# Side chains at the interface of a minibinder and methyltransferase-like protein 5

The target, methyltransferase-like protein 5 from Ignisphaera: MVRNKKELEIALTDVPSFRTPIKKLEQYMCDSSIASELLWNAYIHGDIKGKTVADLGCGTGILSYGTLLLGAKNVLCIDIDPTALYIAKKFLDGVPSVSSNIHYICCDVRKLFLRSIDTIVMNPPFGVYSWGMDLEFLEKAFEISPSNIYSIHKYNPNSHKLITKLAYRKGYTVRIIHTGSMLIHATYEDHVKRIHRFKVSIYKFTK

The starting binder, 65 residues long: MAEITKRRKGKSFIVTITFPTGIIFEAEVDFEDDDPDNDNPDLVEVIPIPDGSDSELYIVRAKPN

Modelled complex:
Amino acid sequence: MVRNKKELEIALTDVPSFRTPIKKLEQYMCDSSIASELLWNAYIHGDIKGKTVADLGCGTGILSYGTLLLGAKNVLCIDIDPTALYIAKKFLDGVPSVSSNIHYICCDVRKLFLRSIDTIVMNPPFGVYSWGMDLEFLEKAFEISPSNIYSIHKYNPNSHKLITKLAYRKGYTVRIIHTGSMLIHATYEDHVKRIHRFKVSIYKFTK
Amino acid sequence: MAEITKRRKGKSFIVTITFPTGIIFEAEVDFEDDDPDNDNPDLVEVIPIPDGSDSELYIVRAKPN
Repeated sequence: MVRNKKELEIALTDVPSFRTPIKKLEQYMCDSSIASELLWNAYIHGDIKGKTVADLGCGTGILSYGTLLLGAKNVLCIDIDPTALYIAKKFLDGVPSVSSNIHYICCDVRKLFLRSIDTIVMNPPFGVYSWGMDLEFLEKAFEISPSNIYSIHKYNPNSHKLITKLAYRKGYTVRIIHTGSMLIHATYEDHVKRIHRFKVSIYKFTK
Repeated sequence: MAEITKRRKGKSFIVTITFPTGIIFEAEVDFEDDDPDNDNPDLVEVIPIPDGSDSELYIVRAKPN
């Protein structure tokens, strides 16, 4: 049982990395510090414990893991990469959980619809290699229409304007709950080592 | 335990998974063929991946070439 944000942050470091990350999918693990900020905020506002939570683009499962530790009732771990999902399933099925139901679905997030979702958590692709993918994930999340959406985005003023306008058109109020930086280390299938630091913001959308 | 249905819709299939928890997952799966009357469910994979645990991984995609 996690008692505070720091314990959550430490626990999140146990999540395994991608075995062979895919460049077109912008695969990387979310920093445990950024993930813990998102998850702890959602938890203290009552958006996780006893709730049905969908993790869109879950990768190897860092956000899903945090929701299990924080007492989510149902967790949907959804990603297009079946290899990432196998890693997530192997790890998450080993977590002692007495009340959580977890489902693993390999699917293109842009093509799905879900019903009966209370909360969406996501760290979508930033759109570096697949332009506009972050906004497509947001549009899908708004279409699913949960009470709360927590999402990590690369921050700049133009992106903020677009995200805010989209949210208001879909009936959501929008708030940045945290801004920080994320260091991304990746060696993709082309064997080129990449190190990027991005200014990122955690957005909360509520209706 | 989960109920799975597949239904042709134009150039895609609608896959529905209804979990015993009441959660409903739907996906629109596109594929390359241009025959909207071909409703062969084998064009779309919904594969539960058993590994000896109680949980399953569902793969929802157009069948690979």

The site spans part of the target's β-sheet and a neighboring helix. Binder strand 3 forms backbone hydrogen bonds with target K111, F113 and R115, while strand 5 pairs with target Y104 and C106. A binder loop reaches K89 and D93 on the target's helix.

All structures and binding changes here come from computation, not measurement. Each candidate makes replacements in the parent, the best binder so far.

## Strand 3 and the contacts near the helix

Candidate 1. True or false: with F to E at position 25 and I to F at position 49, the binder is predicted to bind less well than the parent.

Result: True, and by a wide margin, so the parent stays. Its F25 lies against target I105, C107, L112 and L114, and its I49 against target Y86. The candidate cannot be placed reliably on the target. Burying a charge in that nonpolar patch is a likely cost, although the larger ring at 49 may contribute.

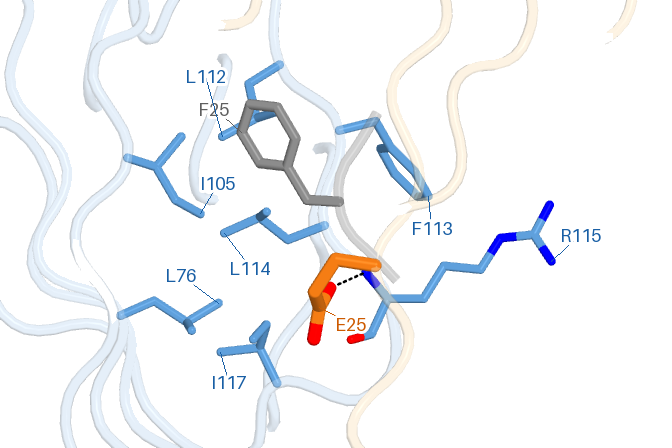
F to E at position 25, with the old side chain gray, the new one orange, and target residues including I105, L112 and L114 blue. Throughout, dashed lines are the polar contacts of just the one model drawn; only those that persist from model to model count as bonds in the text.

Candidate 2. Do D to L at position 51 and Y to A at position 58 weaken or strengthen the predicted grip?

Result: They weaken it greatly and are dropped. In the parent, D51 forms a salt bridge with target K89, and Y58 pairs through its backbone with target Y104 and C106. No dependable complex emerges afterward. Leucine cannot keep the bridge, and alanine may support the strand less well.

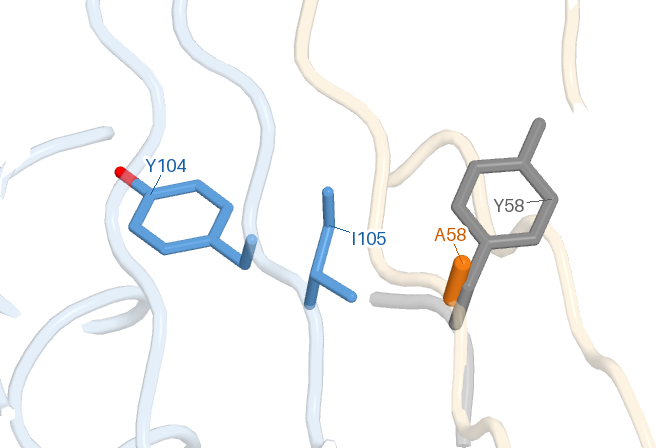
Y to A at position 58, beside target Y104 and I105.

Candidate 3. What effect does F to A at position 25 have on computed affinity?

Result: Computed affinity increases, and this becomes the parent. Where the ring presses into the nonpolar patch, A25 only grazes target I105, L112, F113 and L114. Meanwhile, binder F19 gains contact with target L76, and binder S55 with target I102. Removing bulk may let the whole binder settle more comfortably.

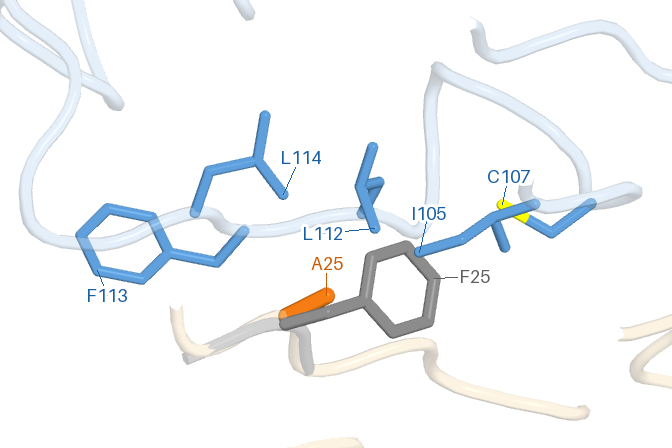
F to A at position 25, with target I105, C107, L112 and L114.

## The paired strands and their neighbors

Candidate 4. Is predicted binding better after S to N at position 55 and L to R at position 57, or not?

Result: It is far worse, and neither replacement is kept. The parent's S55 hydrogen-bonds to target K89, D93 and S99, while its L57 rests on target L85, K89 and Y104. The candidate has no trustworthy bound arrangement. Arginine plausibly suits this largely nonpolar spot beside a lysine poorly, but asparagine could also disturb the loop.

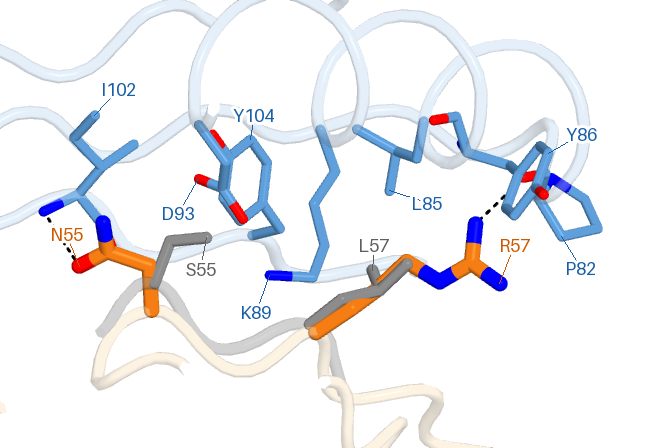
S to N at position 55 and L to R at position 57, near target L85, K89, D93 and Y104.

Candidate 5. In modelled binding, is the variant with I to L at position 24 and Y to F at position 58 an improvement or a regression?

Result: A regression, so the parent stands. Position 24 keeps its backbone bond and packing with target R115, and position 58 still pairs with target Y104 and C106. Binder T21 loses contact with target N74, but the contacts at the replaced positions do not explain the decline.

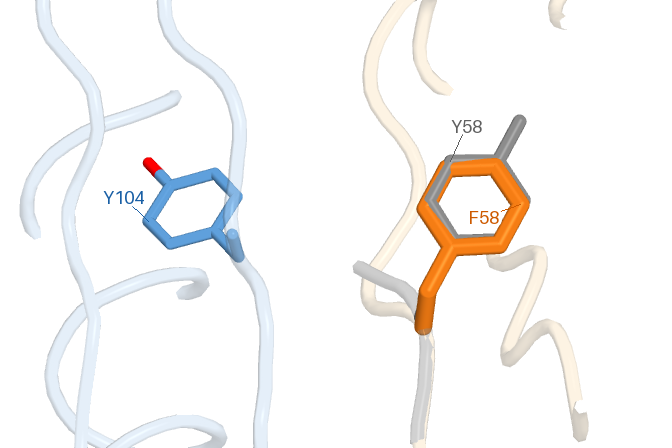
Y to F at position 58, beside target Y104.

Candidate 6. Would F to H at position 19 and I to L at position 59 be expected to strengthen the grip?

Result: No, the expected grip is much weaker, and both are discarded. The parent's F19 covers target L76, H103 and I105, and its I59 touches target C106. The candidate's placement is uncertain. Polar histidine may serve that surface poorly, and leucine favors strands less than isoleucine does; the two effects cannot be separated.

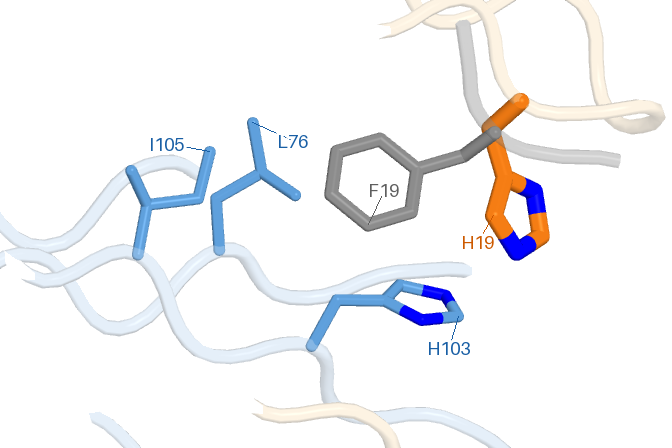
F to H at position 19, with target L76, H103 and I105.

Candidate 7. True or false: with S to F at position 55 and L to F at position 57, predicted binding falls short of the parent's.

Result: True, it falls far short, and the parent remains. F57 retains leucine's contacts with target L85, K89 and Y104 and adds target C106. However, F55 keeps none of serine's contacts, binder S53 loses its hydrogen bonds to target K89 and D93, and binder F19 leaves target L76. A dislodged loop may outweigh any added packing.

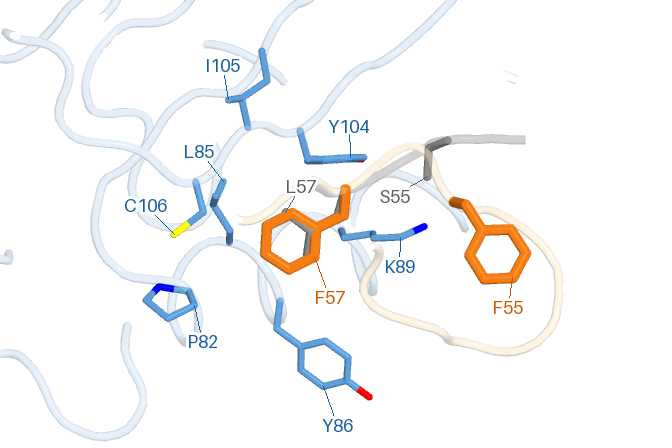
L to F at position 57 and S to F at position 55, near target L85, K89, Y104 and C106.

Candidate 8. Do A to L at position 25 and S to M at position 53 tighten or loosen the modelled grip?

Result: They loosen it and are not carried forward. L25 packs against target I105 and L114, which alanine only brushes, but binder F19 loses target L76. M53 gives up serine's hydrogen bonds to target K89 and D93, and binder S55 loses its backbone bond to target K89 while gaining contact with target Y104. Renewed bulk, a looser loop or both could be responsible.

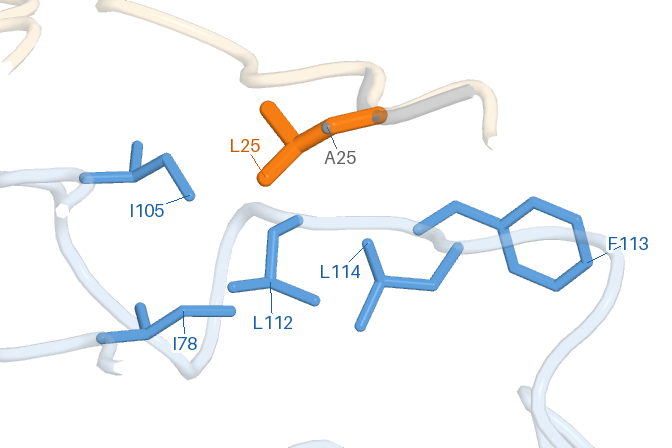
A to L at position 25, with target I105, L112 and L114.

Candidate 9. How do I to Y at position 17 and L to R at position 57 affect predicted affinity?

Result: It drops sharply, leaving the parent in place. There, I17 just reaches target I105, and L57 sits against target L85, K89 and Y104. Once again a candidate carrying R57 yields no reliable complex. That casts suspicion on arginine, though it is not tested alone.

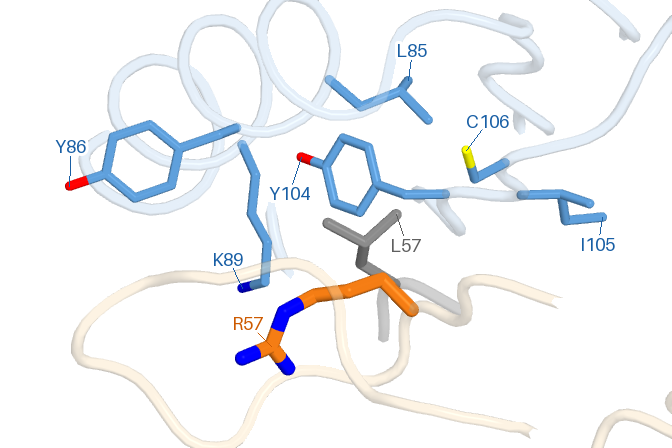
L to R at position 57, near target L85, Y86, K89 and Y104.

## The loops and adjoining strands

Candidate 10. Is computed binding better after G to Y at position 22 and D to N at position 30, or not?

Result: It is worse, so both are set aside. Tyrosine, like glycine, only skims target S116. The parent's D30 forms a salt bridge with target K111, which neutral N30 hardly contacts. Losing that attraction is the simplest explanation, although a cost from replacing flexible glycine remains possible.

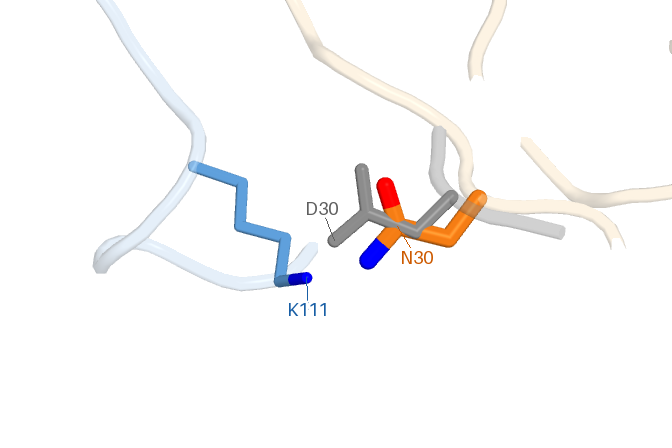
D to N at position 30, beside target K111.

Candidate 11. For predicted binding, are D to K at position 54 and V to T at position 60 a step forward or back?

Result: A large step back, and the parent is retained. D54 rests on target S100, whereas K54 merely brushes target V98. T60 keeps the backbone pairing with target C106 and adds a hydrogen bond to it. Binder S55 gains target Y104, but binder F19 loses target L76. An extra hydrogen bond need not repay the cost of taking a hydroxyl out of water, and the lysine may also be at fault.

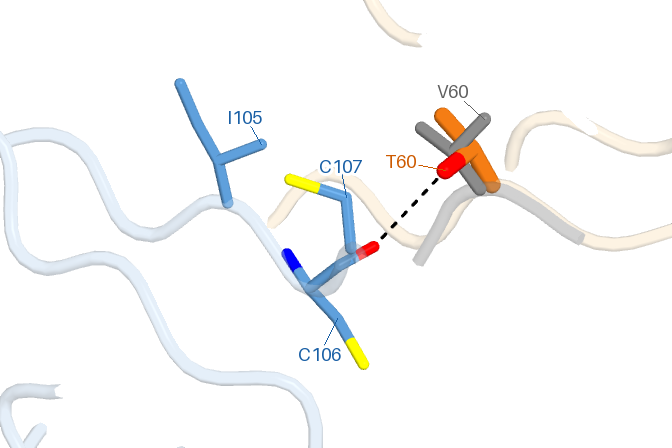
V to T at position 60, with target I105, C106 and C107.

Candidate 12. Would A to V at position 27 and D to P at position 54 strengthen the modelled grip?

Result: Yes, and this candidate becomes the parent. V27 contacts target C107 as alanine does, while P54 extends aspartate's contact with target S100 to include S99. Valine favors strands and proline restricts loop motion, so either could help hold a suitable shape.

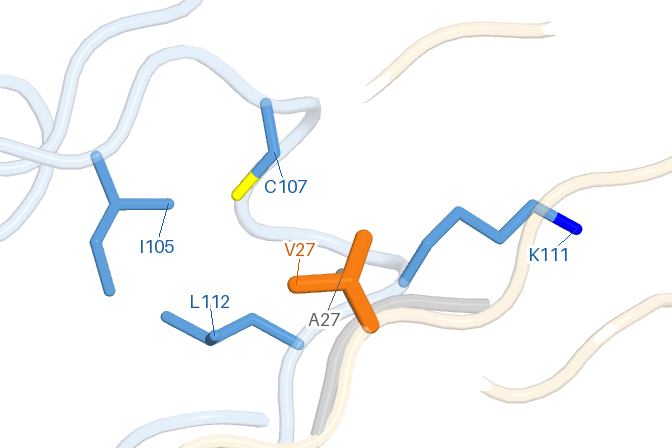
A to V at position 27, with target I105, C107, K111 and L112.

Candidate 13. True or false: with F to V at position 31 and E to V at position 56, the binder is no longer expected to bind as well as the parent.

Result: False; it is expected to bind better, and both carry forward. Position 31 has no lasting target contact before or after. V56 keeps the backbone bonds to target H103 and Y104 but loses glutamate's packing on H103. The contacts do not explain the gain, though valine may steady strand 5.

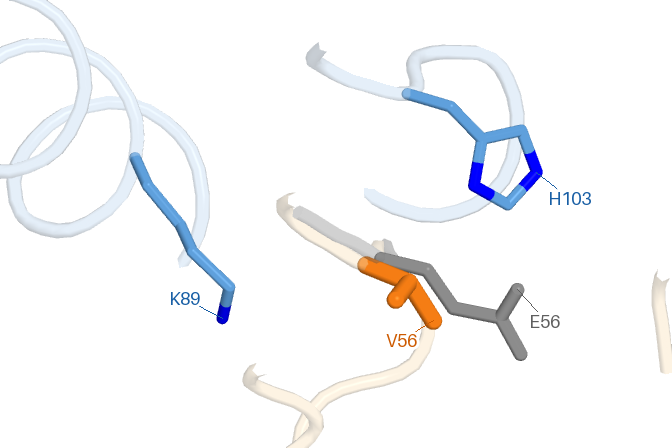
E to V at position 56, near target K89 and H103.

Candidate 14. Do D to K at position 51 and S to I at position 55 weaken or strengthen the predicted hold?

Result: They weaken it, and the parent is unchanged. K51 removes a like-charge encounter with target D93 but lies at the fringe of target K89, another positive charge. I55 packs more widely, against target S99, S100, I102 and Y104, yet lacks serine's hydrogen bond to target D93. Binder P54 loses its packing, and binder V56 its bond to target H103, suggesting that the loop shifts unfavorably.

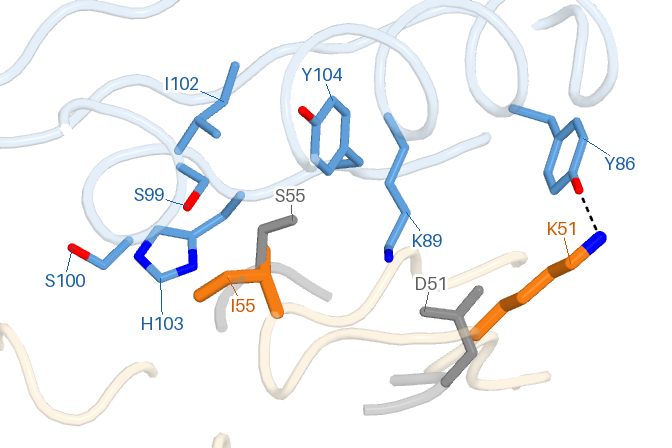
S to I at position 55 and D to K at position 51, near target K89, S99, S100, I102 and Y104.

Candidate 15. In computed binding, is the variant with P to N at position 50 and V to T at position 56 an improvement or a regression?

Result: An improvement, and both are kept. P50 has no stable target contact, whereas N50 makes a backbone hydrogen bond to target K89. T56 preserves the backbone bonds to target H103 and Y104. Binder G22 gains a backbone bond to target S116, while binder L57 loses contact with target K89. Replacing proline may free the loop to bond, but threonine could share the credit.

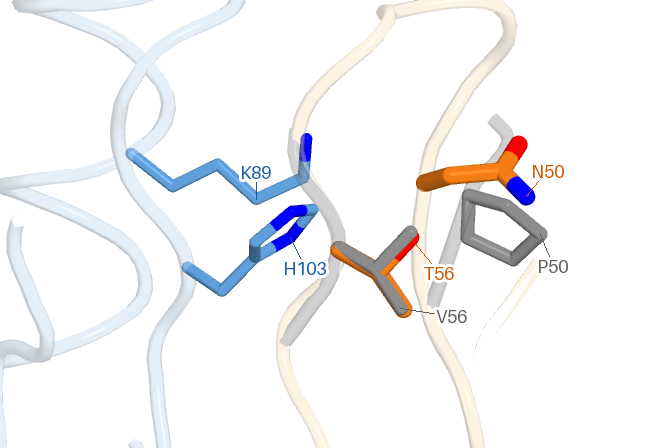
V to T at position 56 and P to N at position 50, with target K89 and H103.

## The whole interface

Candidate 15 is the best overall and is predicted to bind far better than the start. It carries A25, V27, V31, N50, P54 and T56.

Its sequence: MAEITKRRKGKSFIVTITFPTGIIAEVEVDVEDDDPDNDNPDLVEVIPINDGSPSTLYIVRAKPN

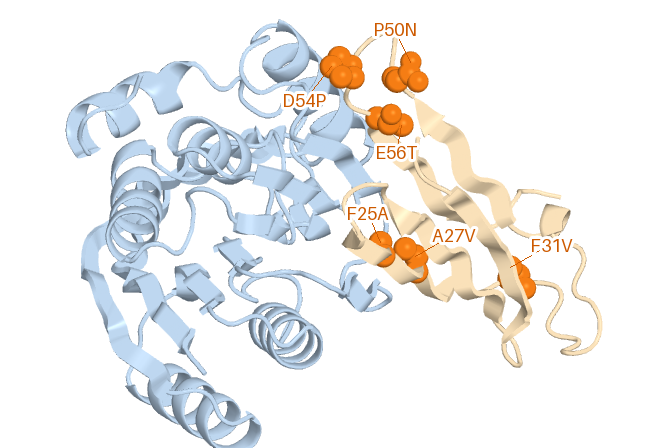
The final complex, with the target pale blue, the binder pale orange, and side chains that differ from the start as orange spheres.

The predictions favor a binder that pairs with two target strands, through the backbones of positions 24, 26 and 28 on one side and 56, 58 and 60 on the other. Nonpolar binder residues supply the packing: F19 and I23 on target L76, V27 on target C107, I59 on target C106, and I49 and L57 on the target's helix. Position 25 does best small, the only preference isolated by a single replacement.

Around this core, the favored designs keep an acidic D30 for target K111 and small hydroxyl side chains at 53 and 55 near target K89 and D93. They also carry asparagine at 50, proline at 54 and a β-branched residue at 56. With the caution that paired replacements share their outcomes, the predictions argue against charge or bulk at 25, arginine at 57, histidine at 19, and large nonpolar side chains in place of the serines at 53 and 55.